# A nanobody against a chagasin-domain protein from Herpetosiphon

The target was the proteinase inhibitor I42 chagasin domain-containing protein from Herpetosiphon.

Target sequence: MACGHSQGAFIPVYPSPAQPRPTLTPYQPMRQDTALIVDLPIAALQPTVYLTMDISQTLQFASSMRDIPLEWNMKFDPLVWDATAQGIPIVSDGVMQADPPATIRLVPQARGSTTMRIFLRYDPCQGCETVWRETHYEITIQ

Starting nanobody, numbered sequentially rather than by an antibody scheme: QVQLVESGGGLVQVGGSLRLSCVVSGSVSEIRSMGWYRQAPGKRREMVADILDDDTILYAGSVKGRFTISRDNAKKTSYLQMNNVKPEDTGVYYCRLDTRFSYWGQGTQVTVSS

The two are predicted to dock like this:
């Protein structure tokens, strides 16, 4: 169990039973030229991410975590997504980080709704518990 | 101590059928998917079929309509029924199990002859 050393304050925060739980802001991908770019560890803070994109765009996944290798496992419908845009079929799992940068790039082949499931595993610090997250991506391709 | 054992591979004539089986032994928790991958000589390993824990089934376009994946959760076994096989289906077929970890079988050879 990792302790939050120097988290800015030693004053404990005691949640009141009457206080509502904070809710996460829905994830918004970065949009650059004709790409939607998803930051995997940030998006994975949500159990479900909703994306809308145009069939002329690409969907790209990357990690903003510097020096933290992120293991990923991805399940998607290969009739909807072409993962060979770089000339090599993507095996459904791998490792990425911000340095050296790497992206997973998917090109949509069909309009409609599709679900993609991505499982992540990484160690956020030495001695920290391993993070294990699954996020469902509900994607509408127009 | 998780082990995946494939069986059912071998030589099959074009247009014929084979049934592959994969038995998971050992203690596993949280099975997220069971699937089949294949690797032809000189090519990268590719997904063939996958069953997710919510019963979603995914197929590669090259096999859809010809291959059927199924599973028996009580026996921790997945099956790949290969019908109307083609020469391009030749390769080593690997069972894959995804939990919090990914596990692979040793592979079983499928050879399609004309």
């Amino acid at each position: 169990m990792a302790c939050g050393h120097s988290q800015g304050a030693f004053i404990p925060v005691y949640p009141s039973p009457a206080q509502p739980r904070p809710t996460l802001t829905p994830y918004q991908p970065m949009r650059q030229d004709t790409a939607l770019i998803v930051d995997l560890p940030i998006a994975a803070l949500q159990p479900t991410v909703y994306l809308t994109m145009d069939i002329s765009q690409t969907l790209q996944f990357a990690s903003s975590m510097r020096d933290i290798p992120l293991e990923w496992n991805m399940k998607f419908d290969p009739l909807v997504w072409d993962a060979t845009a770089q000339g090599i079929p993507i095996v459904s799992d791998g490792v990425m980080q911000a340095d050296p940068p790497a992206t997973i790039r998917l090109v949509p082949q069909a309009r409609g709704s599709t679900t993609m499931r991505i499982f992540l595993r990484y160690d956020p610090c030495q001695g920290c518990e391993t993070v294990w997250r699954e996020t469902h991506y509900e994607i509408t391709i127009q | 101590q998780v082990q995946l054992v494939e069986s059912g591979g071998g030589l099959v004539q074009v247009g014929g059928s084979l049934r592959l089986s994969c038995v998971v032994s050992g203690s596993v928790s949280e099975i997220r998917s069971m699937g089949w991958y294949r690797q032809a000589p000189g090519k990268r390993r590719e997904m063939v079929a996958d069953i997710l824990d919510d019963d979603t089934i995914l197929y590669a376009g090259s096999v859809k309509g010809r291959f059927t994946i199924s599973r028996d959760n009580a026996k921790k076994t997945s099956y790949l029924q290969m019908n109307n096989v083609k020469p391009e289906d030749t390769g080593v077929y690997y069972c894959r199990l995804d939990t919090r970890f990914s596990y692979w079988g040793q592979g079983t050879q499928v050879t399609v002859s004309s």

All structures and outcomes here are computed predictions, not laboratory measurements.

## Step 1: D50->T

The binder's D50, in CDR2, lay against target K75 and formed a salt bridge with it. The predicted verdict on D50->T was strongly unfavorable, and the starting design remained the reference. The variant had no reliable binding pose. Threonine is uncharged, so losing the ion pair was the likely cause.

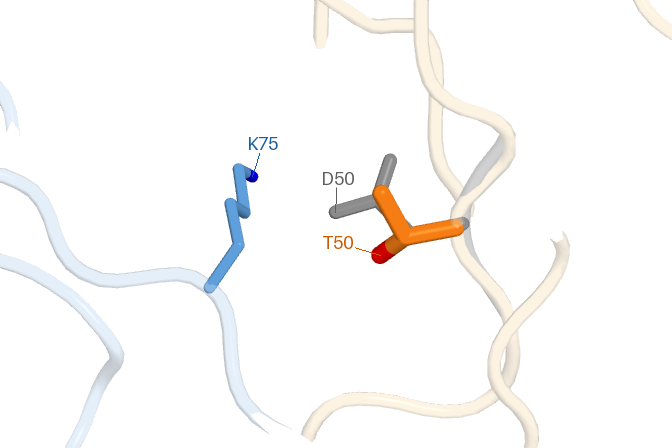
D50->T is overlaid on the earlier pose near target K75, with the old side chain gray, the new one orange and the target's residues blue. In every panel, a dashed line is a polar contact in that particular model; a bond that most other predictions lack is treated as absent in the text.

## Step 2: F101->Y

In CDR3, F101 rested against target W132. F101->Y was predicted to benefit binding, and the variant became the reference. Tyrosine kept the W132 contact and also reached target R121. An aromatic ring with a polar tip plausibly suited a patch that combines tryptophan and arginine.

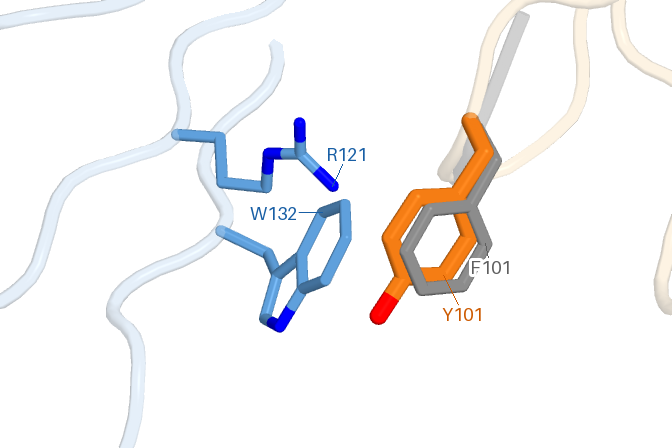
F101->Y is shown with target R121 and W132.

## Step 3: L58->T

CDR2 residue L58 touched target K75, F76 and D77. The L58->T variant lost much of its predicted affinity and was set aside. No convincing complex emerged, perhaps because the small, polar threonine covered too little of this surface.

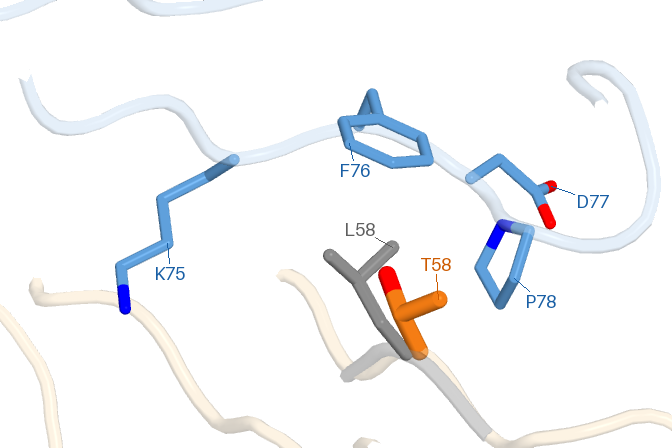
L58->T is overlaid on the earlier pose beside target K75, F76, D77 and P78.

## Step 4: D98->L

From CDR3, D98 also formed a salt bridge with target K75. In the prediction, D98->L seemed to hurt binding badly, so the reference stood. The variant's placement was uncertain. Leucine resembles aspartate in shape but cannot compensate the lysine's charge, which probably explained the loss.

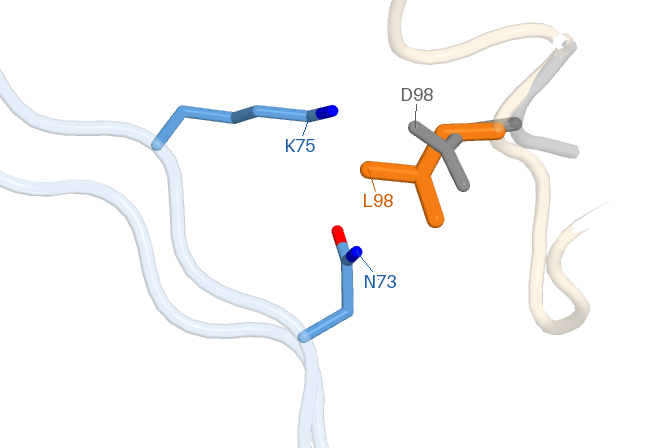
D98->L is overlaid on the earlier pose near target N73 and K75.

## Step 5: D53->Y

D53, in CDR2, made a salt bridge with target R117. Set against the reference, the D53->Y variant was predicted to be a far weaker binder and was dropped. It found no dependable pose. Tyrosine can stack against arginine, but here that apparently could not replace a compact negative charge.

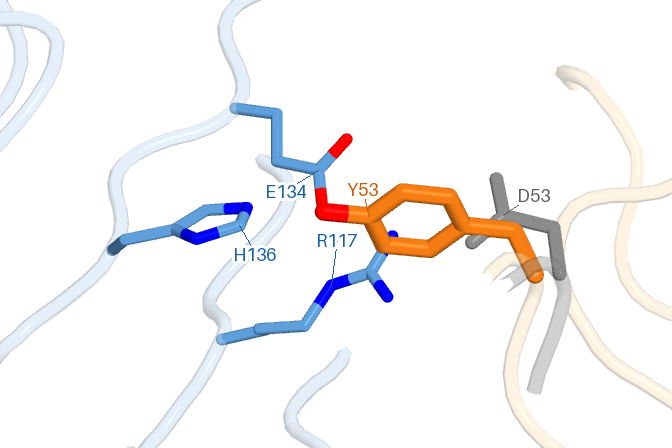
D53->Y is overlaid on the earlier pose near target R117, E134 and H136.

## Step 6: D50->E

This change lengthened the binder's acid at position 50, which was paired with target K75. Predicted binding with D50->E worsened sharply, and aspartate stayed. The complex could not be modelled with confidence even though the charge was preserved. Together with step 1, this suggested that the site needed both a carboxylate and aspartate's short reach.

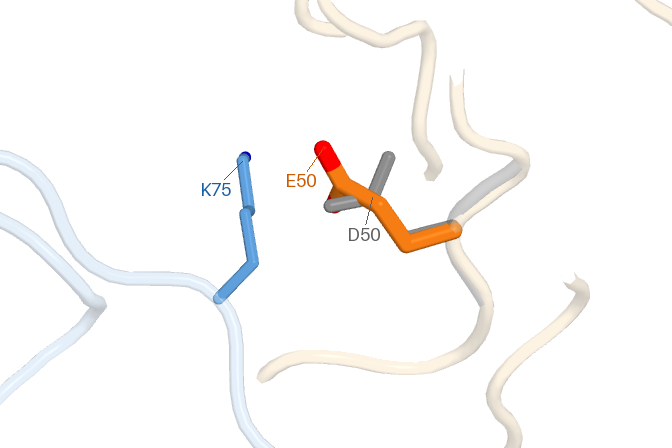
D50->E is overlaid on the earlier pose beside target K75.

## Step 7: R32->I and R100->M

In the reference, R32 of CDR1 touched target F119 and sat near the like charge of target R117, while R100 of CDR3 lay on target W132. The computed verdict on R32->I with R100->M was favorable, and both changes were carried forward.

I32 contacted target F119 and W132. M100 lay against target R121, T130 and W132, with a backbone hydrogen bond to R121. Elsewhere, binder D98 gained a hydrogen bond to target N73, while binder D50 lost its close packing with K75 and binder Y101 left W132. Nonpolar side chains probably suited this aromatic patch flanked by arginines better than more positive charge did, though neither change could be credited alone.

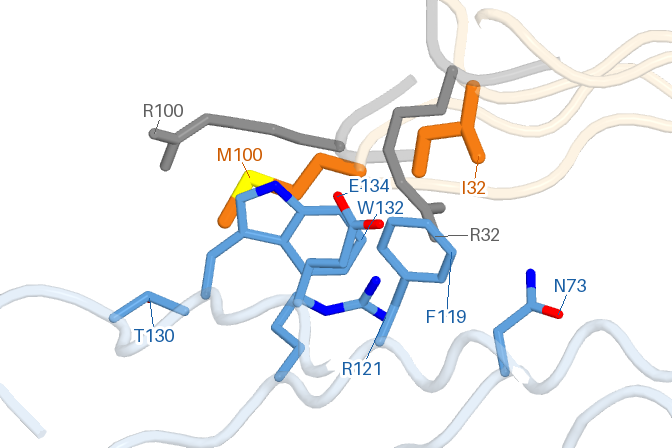
R32->I and R100->M are shown with target N73, F119, R121, T130, W132 and E134.

## Step 8: L58->Y

The binder's L58 still lay along target K75, F76 and D77. L58->Y was expected to be beneficial for binding and entered the reference. Tyrosine gave up K75, kept F76 and D77, and reached target P78. Aromatic rings often stack well on proline, and a broad side chain may have supplied the coverage that threonine lacked.

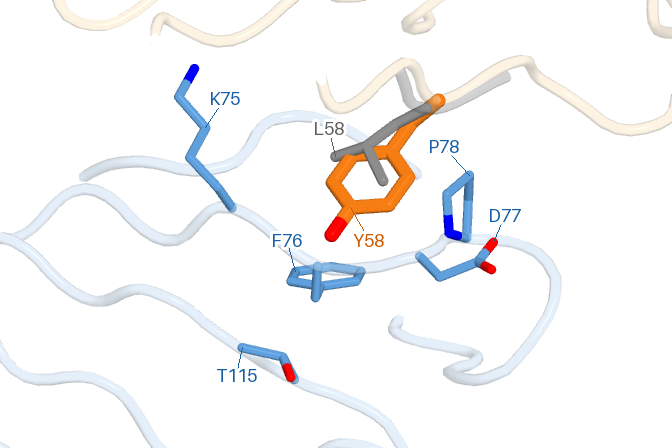
L58->Y is shown with target K75, F76, D77, P78 and T115.

## Step 9: S33->K

In CDR1, S33 was hydrogen-bonded to target K75. The S33->K variant suffered a large loss of predicted affinity and was not kept. Its pose was unreliable. A long, positive side chain would probably both crowd and repel the target's lysine.

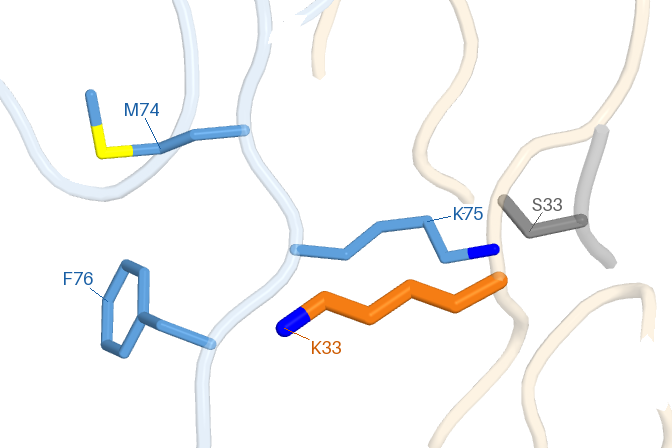
S33->K is shown with target M74, K75 and F76.

## Step 10: S33->E

Here an acid replaced the same binder serine beside target K75. As modelled, S33->E seemed to harm binding severely, and serine was retained. Again no trustworthy pose appeared. Since both charges fared badly, size was the likelier problem, although glutamate would also have added negative charge to a site already served by binder D50 and D98.

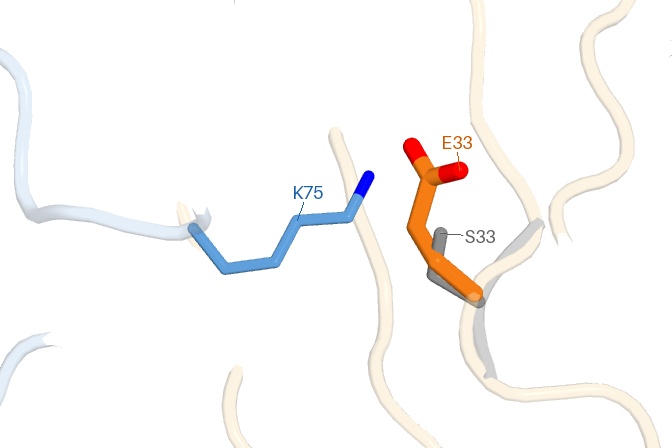
S33->E is overlaid on the earlier pose beside target K75.

## Step 11: L52->S

L52, in CDR2, nestled against target K75 and R117. Compared with the reference, the L52->S variant was a much weaker predicted binder and was discarded. It had no well-defined pose. Lysine and arginine have nonpolar stems, and serine was probably too small and polar to cover them.

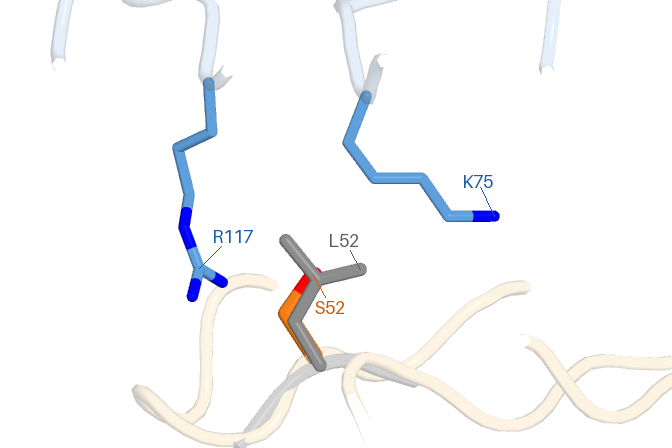
L52->S is shown with target K75 and R117.

## Step 12: L52->K

Lysine next replaced the binder leucine that bridged target K75 and R117. Computed binding with L52->K fell steeply, leaving the reference unchanged. No credible complex formed. Lysine restored bulk, but it placed a positive charge beside two others, a likely source of repulsion.

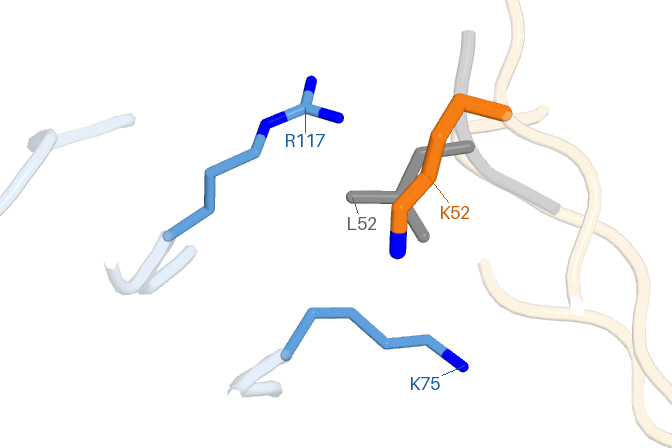
L52->K is shown with target K75 and R117.

## Step 13: L52->Y and D98->V

The binder's L52 touched target K75 and R117, while its D98 bonded to target N73 and K75. The predicted verdict on L52->Y with D98->V was heavily unfavorable, and neither was adopted. The pose was uncertain. In light of step 4, removing the acid might have been enough to cause this, so the effect of tyrosine at 52 remained unknown.

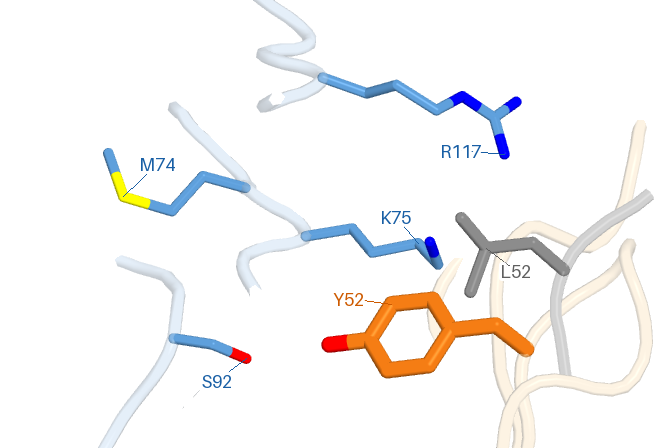
L52->Y is shown with target M74, K75, S92 and R117.

## Step 14: I32->R and Y58->F

Binder I32 lay on target F119 and W132, and binder Y58 on target F76, D77 and P78. Together, I32->R and Y58->F were predicted to be highly detrimental, and the reference held.

R32 kept both aromatic contacts and formed a salt bridge with target E134, while F58 traded target P78 for K75. Binder D50 regained its packing with K75, but binder S33 lost its hydrogen bond to that lysine and binder M100 lost its packing with target R121. These losses may have outweighed the new salt bridge, but the two changes could not be judged separately.

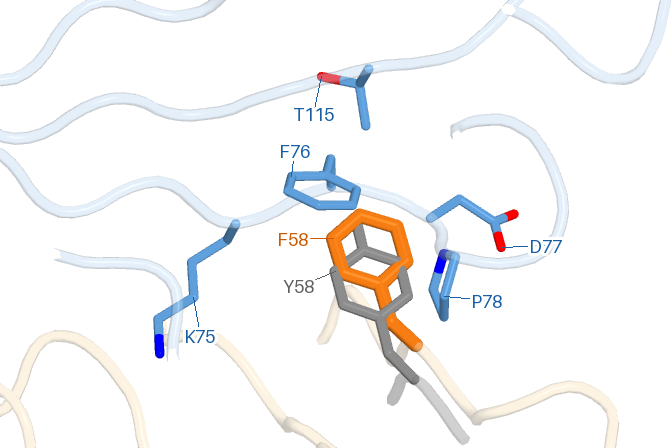
Y58->F is shown with target K75, F76, D77, P78 and T115.

## Step 15: Y101->F

By now the binder's Y101 touched only target R121. The Y101->F variant kept about the same predicted affinity, and the reference retained tyrosine. Phenylalanine also rested on R121, and binder Y37 gained a hydrogen bond to target S92. The hydroxyl thus appeared dispensable here. Its advantage in step 2 may have depended on neighbors that had since changed.

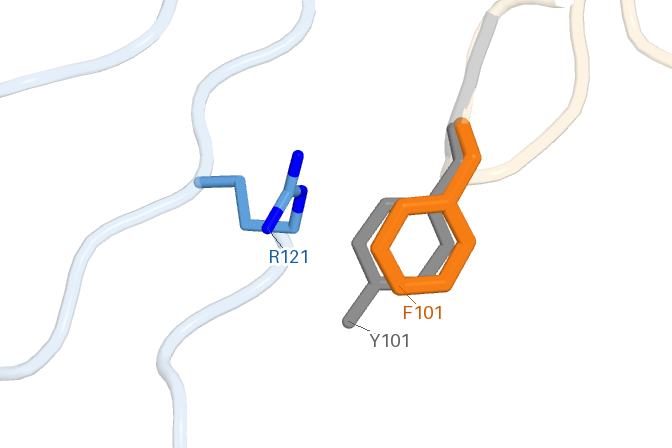
Y101->F is shown with target R121.

## The final design

The best design was the one reached in step 8, carrying R32->I, L58->Y, R100->M and F101->Y. It was predicted to bind far better than the start, with a confidently modelled interface.

Final sequence: QVQLVESGGGLVQVGGSLRLSCVVSGSVSEIISMGWYRQAPGKRREMVADILDDDTIYYAGSVKGRFTISRDNAKKTSYLQMNNVKPEDTGVYYCRLDTMYSYWGQGTQVTVSS

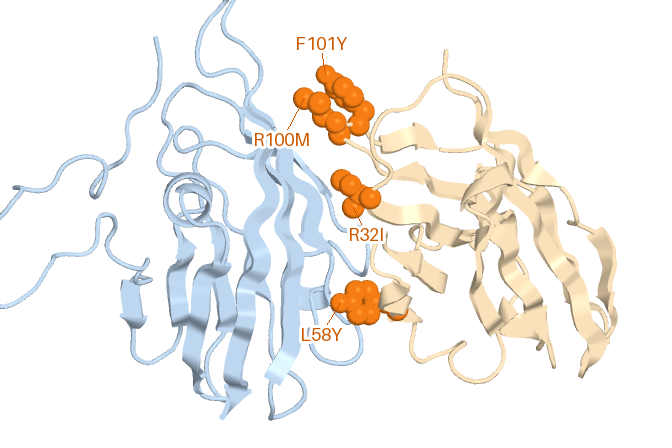
The final complex is shown with the target pale blue, the binder pale orange and the side chains that differ from the start as orange spheres.

## What the target wants

The predictions favored short, complementary side chains around the target's K75 and R117. On the binder, that meant aspartates at 50 and 98 and a small serine at 33 for K75, aspartate at 53 for R117, and leucine at 52 against both. Binder D54 also paired with R117, and binder R96 with target D93, but neither was varied.

Around this charged core, the predictions favored nonpolar and aromatic contacts. Isoleucine at 32 and methionine at 100, taken together, suited the target's F119, W132 and R121 patch. Tyrosine at 58 suited the target's F76 to P78 loop, and either tyrosine or phenylalanine at 101 served against R121 in the final setting.

The predictions argued against removing the acids at 50, 53 or 98, lengthening D50, placing long charged residues at 33, shrinking 52 or 58 to small polar residues, and bringing positive charge close to the target's K75 and R117.